The target is a DUF6922 domain-containing protein from the FCB group of bacteria; the name marks a domain of unknown function. The binder is a nanobody. Both the structures and the binding changes described here are a computer model's predictions, and nobody has measured them.

Target: MKRVKPVLRRTLFWDVSFDGIDYESNARFVIGRVLGRGNFEDWKELCRYYGLDRIRDEALQLRYMDKITLSFCKAIFDIPEERFRCCNTDPSIKKLWNY

Starting nanobody: QVQLQESGGGLVMTGGSLRLSCAVSGRTDKIKSIAWFRQAPGKEREFVSGMSWSSGRTYSADSVKDRFTISRDKTKNTVYLQMNSLKPEDTAVYYCAAFEITYDEDTGNRILIAYWGQGTQVTVSS

Residues are numbered in order along each chain shown, not by an antibody scheme.

The site is mostly helical. Target residues F40, W43, L52, F72 and I76 offer greasy surface, while D53 and D78 carry negative charge and R48, R56 and K67 positive charge. In the starting model, the binder's CDR3 covers much of this: F99 touches I76, L112 reaches W43, L52 and I76, and R110 forms a salt bridge with D53. From CDR2, R57 pairs with D78 and Y59 lies against K74, A75 and D78. Framework residues F37 and F47 add contacts around F72.

Each design below changes the parent, meaning the best design so far. Try to guess each answer before reading it.

## Trial 1: F99I

Could you say whether F99I is a favourable change for binding the target?

Prediction: No, unfavourable, and by a wide margin. The parent stays.

F99 sits in CDR3, where its ring rests on target I76. With isoleucine the model finds no pose it trusts, so the new contacts can't be read. A likely reason is the loss of the flat aromatic ring, which a branched aliphatic chain doesn't replace.

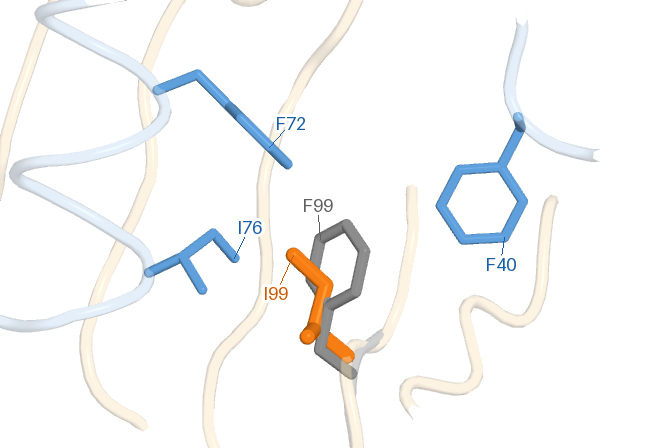
F99I near target residues F40, F72 and I76, with the old side chain gray, the new one orange and the target blue. Each close-up shows one of several predicted models, with close polar atoms joined by dashes; the text follows the consensus of the predictions, so the two can differ.

## Trial 2: F99Y

Suppose someone swaps in F99Y. Is that an upgrade for binding?

Prediction: No, more of a wash. The parent stays.

Tyrosine at this CDR3 position keeps the contact with target I76 and adds one with F72. Elsewhere, the binder's F37 and F47 let go of F72, and E46 loses I68. The likely reading is that tyrosine works here because it keeps the aromatic ring.

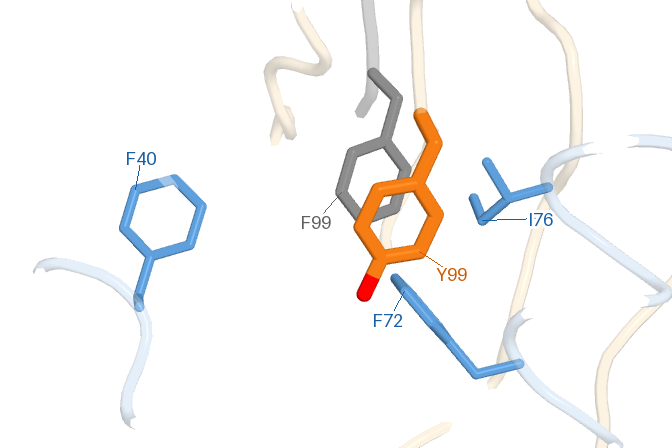
F99Y beside target residues F40, F72 and I76.

## Trial 3: R57E and L112Y

True or false: compared with the parent, R57E together with L112Y changes binding to the target very little.

Prediction: False; binding deteriorates badly. The parent stays.

In the parent, CDR2's R57 forms a salt bridge with target D78, and CDR3's L112 nestles among W43, L52 and I76. The pair yields no dependable pose. Glutamate would put a negative charge where D78 is already negative, which probably hurts, but the two swaps come together and their shares can't be separated.

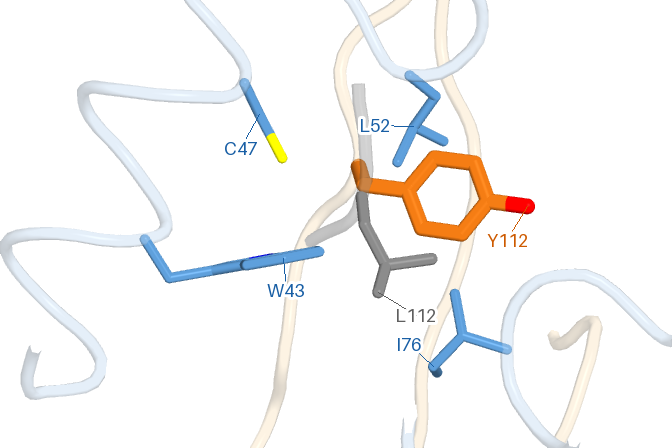
L112Y, modelled onto the parent's pose, near target residues W43, C47, L52 and I76.

## Trial 4: I101L

We would like to know whether the I101L variant should be considered a downgrade from the parent.

Prediction: No, essentially a lateral move. The parent stays.

I101, in CDR3, rests on target L52. Leucine only grazes that residue, while the binder's D62 gains a salt bridge with K67. Isoleucine and leucine are alike in size and greasiness, which may be why so little changes.

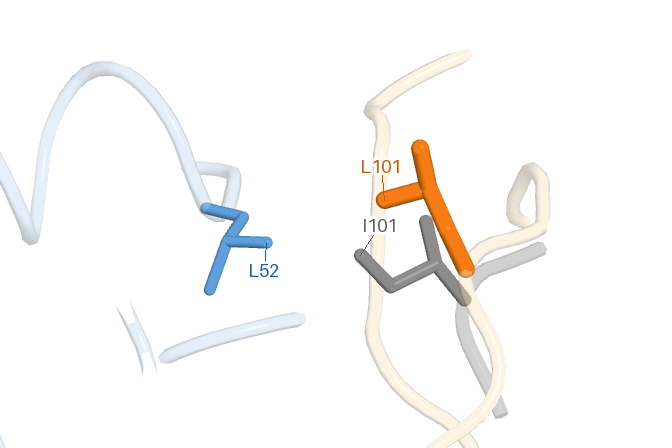
I101L beside target residue L52.

## Trial 5: R110V and A114T

Does the variant with R110V and A114T bind the target weaker than the parent, or stronger?

Prediction: Weaker, most likely, and by a lot. The parent stays.

Both positions are in CDR3. The parent's R110 has a salt bridge with target D53 and a backbone-to-backbone hydrogen bond with L52, though it also lies near the like-charged R56. A114 touches F40. The model offers no reliable pose for the double swap. Valine can't form a salt bridge, a plausible part of the loss, but threonine's share is unknown.

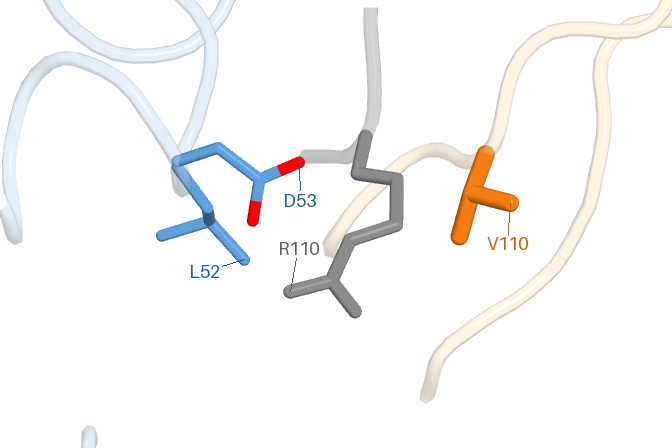
R110V, modelled onto the parent's pose, near target residues L52 and D53.

## Trial 6: Y59H

Could you say whether Y59H is a favourable change for binding the target?

Prediction: Neutral, neither favourable nor harmful. The parent stays.

Y59, in CDR2, touches target K74, A75 and D78 and hydrogen-bonds to D78. Histidine keeps K74 and A75 but loses D78 altogether. The binder's D62 gains a salt bridge with K67, while E46 gives up I68. Histidine is also aromatic, which may help it stand in for tyrosine.

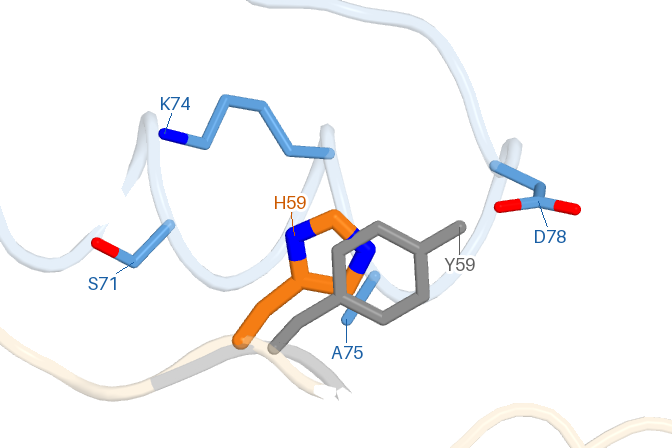
Y59H near target residues S71, K74, A75 and D78.

## Trial 7: I101Y

Suppose someone swaps in I101Y. Is that an upgrade for binding?

Prediction: No, more of a wash. The parent stays.

Back in CDR3, tyrosine holds the contact with target L52, and its side chain adds a hydrogen bond to the backbone of I76. That extra bond brings no predicted gain, and the contacts don't explain why.

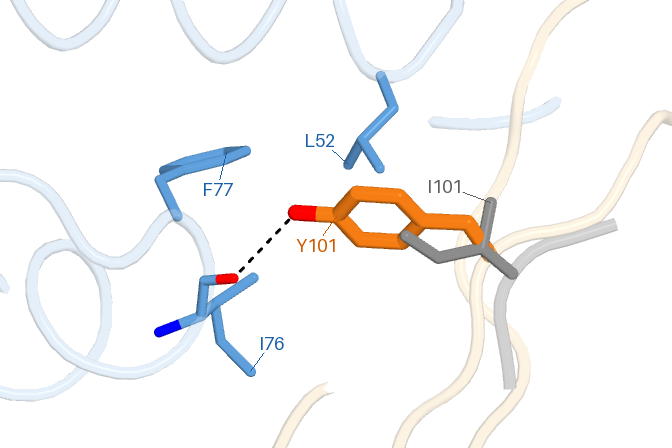
I101Y near target residues L52, I76 and F77.

## Trial 8: I101S

True or false: compared with the parent, I101S changes binding to the target very little.

Prediction: True. The parent stays.

Serine, small and polar, makes only a glancing contact with target L52. The binder's Y59 picks up S71 and F72, while F37 loses F72, E46 loses I68 and F47 loses S71. Since leucine, tyrosine and serine all come out level here, the side chain at 101 probably contributes little.

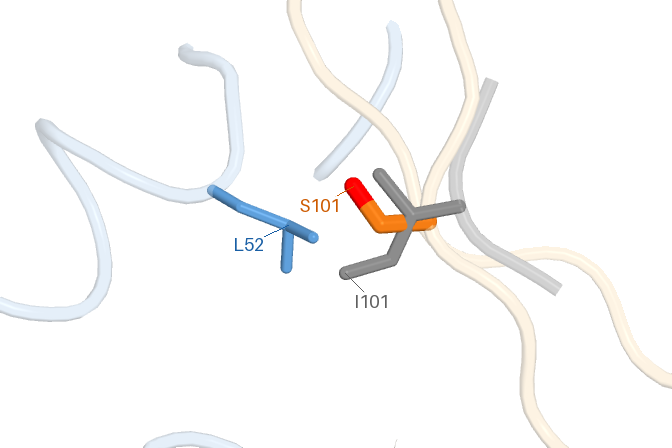
I101S beside target residue L52.

## Trial 9: F99I and I111P

We would like to know whether the variant with F99I and I111P should be considered a downgrade from the parent.

Prediction: Yes, a downgrade, and a large one. The parent stays.

Both residues belong to CDR3: F99 meets target I76, and I111 meets C47. No trustworthy pose emerges. F99I already looks harmful alone, so this pairing says little about I111P, although proline's rigidity could disturb the loop.

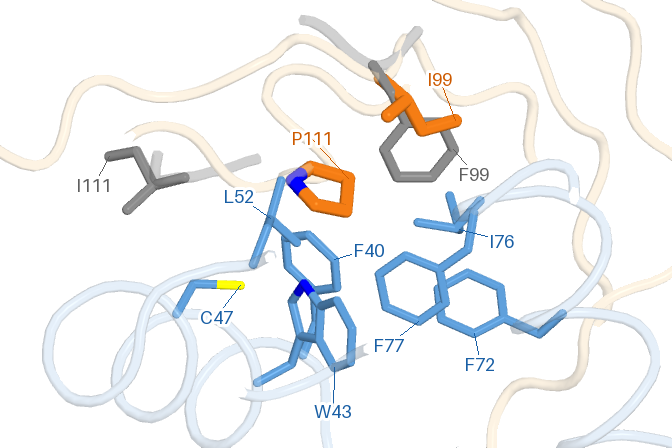
F99I and I111P, modelled onto the parent's pose, near target residues F40, W43, C47, L52, F72, I76 and F77.

## Trial 10: Y59M

Does the Y59M variant bind the target weaker than the parent, or stronger?

Prediction: Weaker, most likely. The parent stays.

This CDR2 tyrosine contacts target K74, A75 and D78. With methionine in its place, the modelled pose is too uncertain to interpret. Methionine is greasy but not aromatic, and that may be what separates it from histidine.

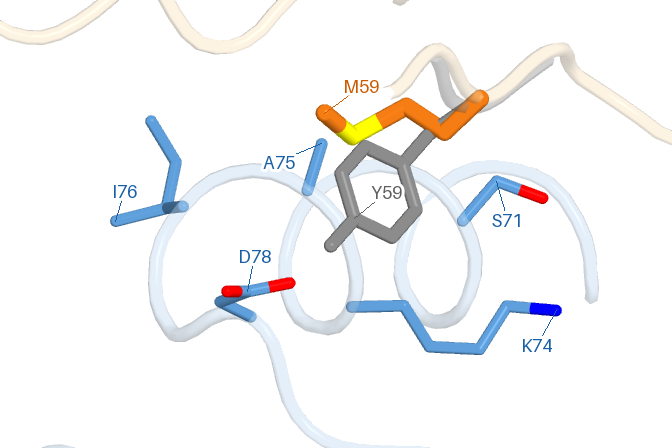
Y59M, modelled onto the parent's pose, near target residues S71, K74, A75, I76 and D78.

## Trial 11: Y59R and F99L

Could you say whether Y59R with F99L is a favourable change for binding the target?

Prediction: No, strongly unfavourable. The parent stays.

The swaps remove a CDR2 ring that touches target K74, A75 and D78, and a CDR3 ring that touches I76. The model can't place the result with confidence. Losing two aromatic side chains at once is a reasonable suspect, though neither swap is tested alone.

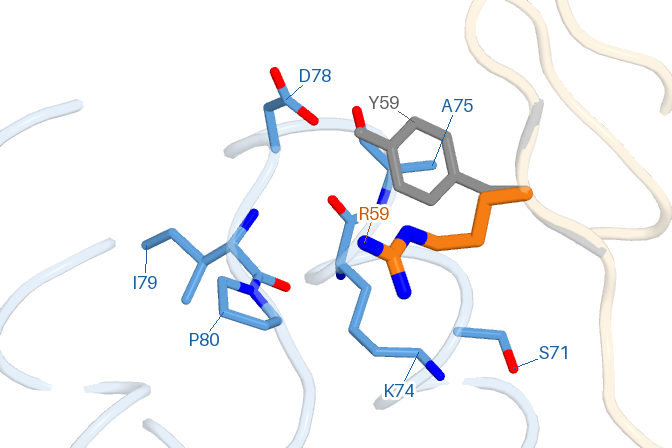
Y59R, modelled onto the parent's pose, near target residues S71, K74, A75, D78, I79 and P80.

## Trial 12: Y59F and N109D

Suppose someone swaps in Y59F and N109D. Is that an upgrade for binding?

Prediction: No, a downgrade, and a severe one. The parent stays.

Y59F keeps the CDR2 ring but drops the hydroxyl, and so the hydrogen bond to target D78. In CDR3, N109's side chain hydrogen-bonds to the backbone of R48 and Y49, and N109 also touches G51. No firm pose results. Histidine at 59 also gives up D78 without a predicted penalty, so suspicion leans towards N109D, but nothing here isolates it.

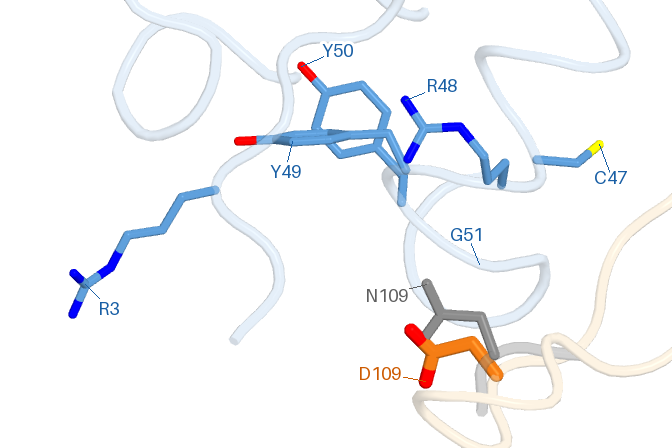
N109D near target residues R3, C47, R48, Y49, Y50 and G51.

## Trial 13: Y59L and I101P

True or false: compared with the parent, Y59L with I101P changes binding to the target very little.

Prediction: False; binding deteriorates sharply. The parent stays.

Y59 supplies the CDR2 contacts with target K74, A75 and D78, and I101 the CDR3 contact with L52. Again the model gives no pose worth reading. Leucine lacks an aromatic ring and proline restricts the backbone; either could matter, and the blame can't be divided.

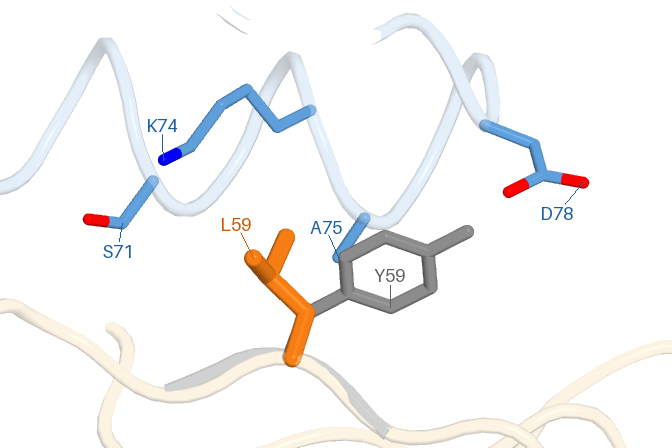
Y59L, modelled onto the parent's pose, near target residues S71, K74, A75 and D78.

## Trial 14: S33V

We would like to know whether the S33V variant should be considered a downgrade from the parent.

Prediction: No, an upgrade, and a large one. This design becomes the parent.

S33, in CDR1, has no steady contact with the target. Valine reaches A75 and I76, and elsewhere Y59 gains S71 and F99 gains F72. There are losses too: E46 leaves I68, F47 leaves A75, and Y59 gives up its hydrogen bond to D78. The probable reason for the gain is a greasy side chain meeting greasy neighbours.

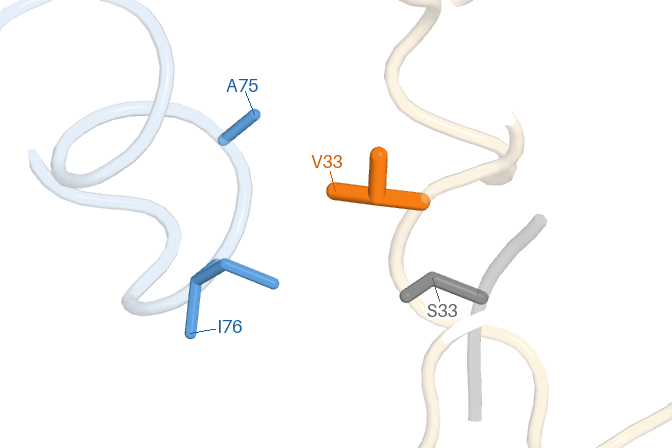
S33V beside target residues A75 and I76.

## Trial 15: F99M

Does the F99M variant bind the target weaker than the parent, or stronger?

Prediction: Weaker, most likely. The parent, with V33, stays.

In this parent, CDR3's F99 touches target F40, F72 and I76. Methionine keeps only F72. It is greasy and flexible but has no ring, which probably leaves this pocket less well filled.

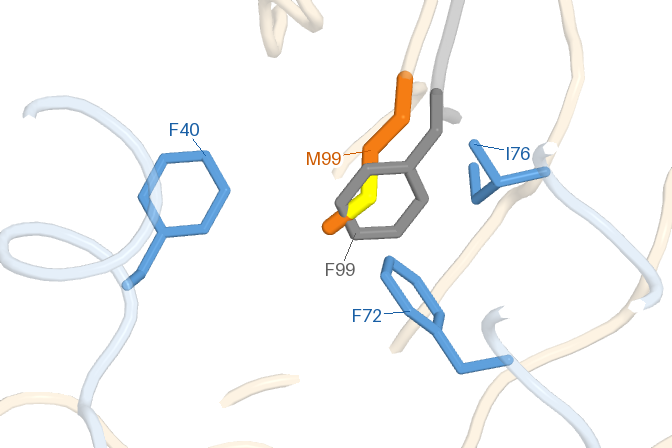
F99M near target residues F40, F72 and I76.

## Trial 16: A114P

Could you say whether A114P is a favourable change for binding the target?

Prediction: Yes, favourable. This design becomes the parent.

Position 114, late in CDR3, touches target F40 before and after the swap. Around it, E46 regains I68, F47 regains A75 and S52 gains a hydrogen bond to D78, while V33 loses A75, Y59 loses S71 and I101 loses L52. Proline is bulkier and more rigid than alanine, which may suit this spot against F40.

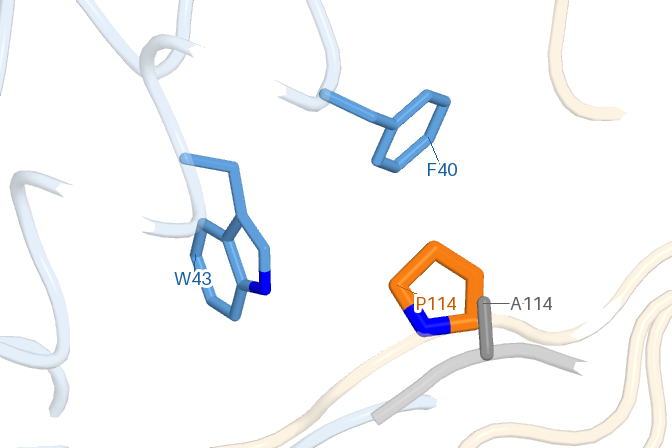
A114P near target residues F40 and W43.

## Trial 17: N109F

Suppose someone swaps in N109F. Is that an upgrade for binding?

Prediction: No, a downgrade, and a big one. The parent, with V33 and P114, stays.

The CDR3 asparagine hydrogen-bonds to the backbone of target R48 and Y49. Phenylalanine touches R3, Y50 and G51 instead, and I101 and R110 gain contacts with L52 and D53. But in CDR2, S52 and S55 lose their hydrogen bonds to D78. The likely cost is polarity: phenylalanine's side chain can't replace asparagine's hydrogen bonds.

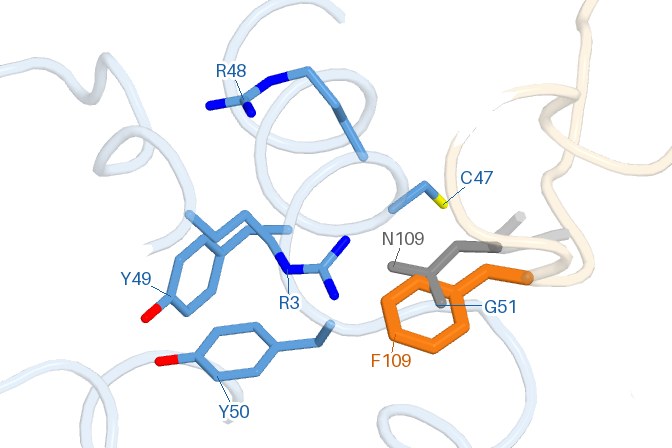
N109F near target residues R3, C47, R48, Y49, Y50 and G51.

## Trial 18: K30N

True or false: compared with the parent, K30N changes binding to the target very little.

Prediction: True. The parent stays.

K30 lies in CDR1 and has no steady contact with the target, and neither does asparagine. The only listed change is that E46 loses I68. A position away from the interface probably has little to say about binding.

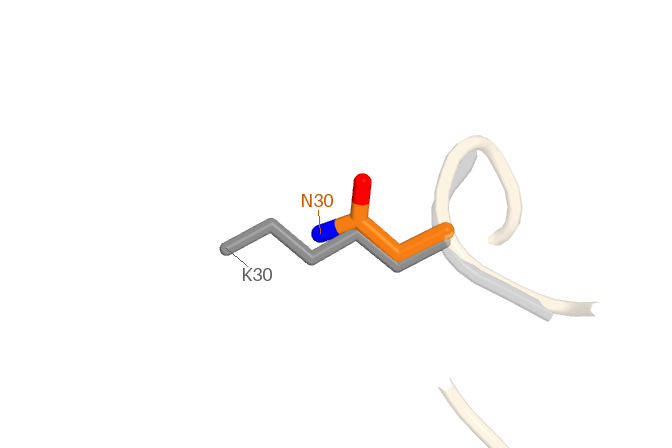
K30N, with no target residue close enough to be drawn.

## Trial 19: S52R and I101E

We would like to know whether the variant with S52R and I101E should be considered a downgrade from the parent.

Prediction: No, an upgrade. This design becomes the parent.

In CDR2, S52 hydrogen-bonds to target D78. Arginine stays against D78, and its side chain hydrogen-bonds to the backbone of A75 and I76. In CDR3, residue 101 only grazes L52 before and after. D104 gains R48, while S55 loses its hydrogen bond to D78 and Y59 its packing there. Arginine's positive charge beside D78 is a plausible help, but the swaps arrive together, so the credit stays shared.

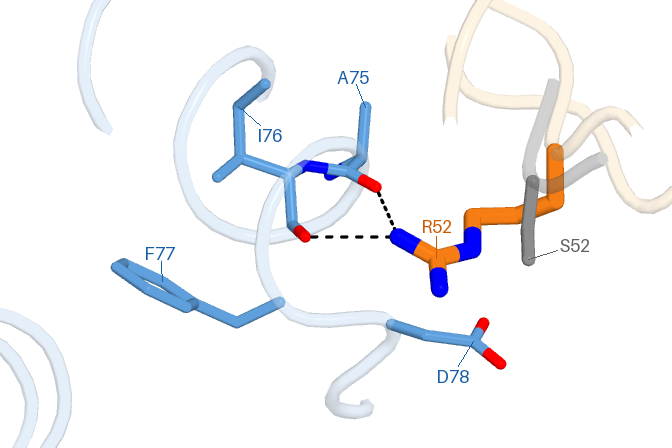
S52R near target residues A75, I76, F77 and D78.

## The design that comes out on top

The last parent is the overall best. It carries S33V, S52R, I101E and A114P, and its predicted binding is far stronger than the starting design's.

Final nanobody: QVQLQESGGGLVMTGGSLRLSCAVSGRTDKIKVIAWFRQAPGKEREFVSGMRWSSGRTYSADSVKDRFTISRDKTKNTVYLQMNSLKPEDTAVYYCAAFEETYDEDTGNRILIPYWGQGTQVTVSS

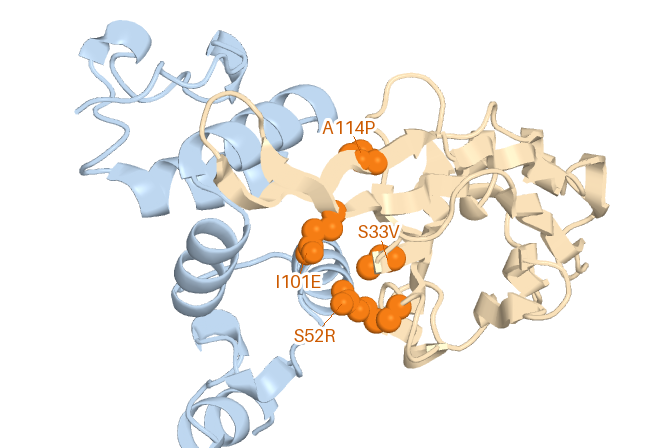
The whole final complex, with the target pale blue, the binder pale orange and the changed side chains as orange spheres.

## What this target wants from a binder

The predictions favor greasy side chains over the target's F40, F72, A75 and I76. Position 99 wants an aromatic ring: phenylalanine and tyrosine come out level, while isoleucine and methionine each fall behind. Valine at 33 brings the largest gain seen from one swap, and proline at 114 adds another.

Position 59 also seems to prefer a ring. Histidine matches tyrosine and methionine does worse; arginine, leucine and phenylalanine fail only in company with other swaps, so their own effects stay open. Position 109 is best left as asparagine, whose side chain bonds to the backbone of R48 and Y49. Phenylalanine there is clearly disfavored, and aspartate is doubtful.

Charge should complement the target. In the final model, R57 pairs with D78, R110 with D53, E44 with R9 and D62 with K67. Reversing the charge at 57 or removing it at 110 appears only in losing pairs, so caution is wiser than certainty. Arginine at 52 fits the same pattern near D78, though its gain is shared with I101E.

Position 101 tolerates leucine, tyrosine and serine, and glutamate sits in a winning pair; proline appears only in a losing one. Position 30, away from the target, offers little. What the predictions favor, then, is to keep the rings, the asparagine and the matched charges, and to look for improvement where a side chain has yet to make good use of the surface beside it.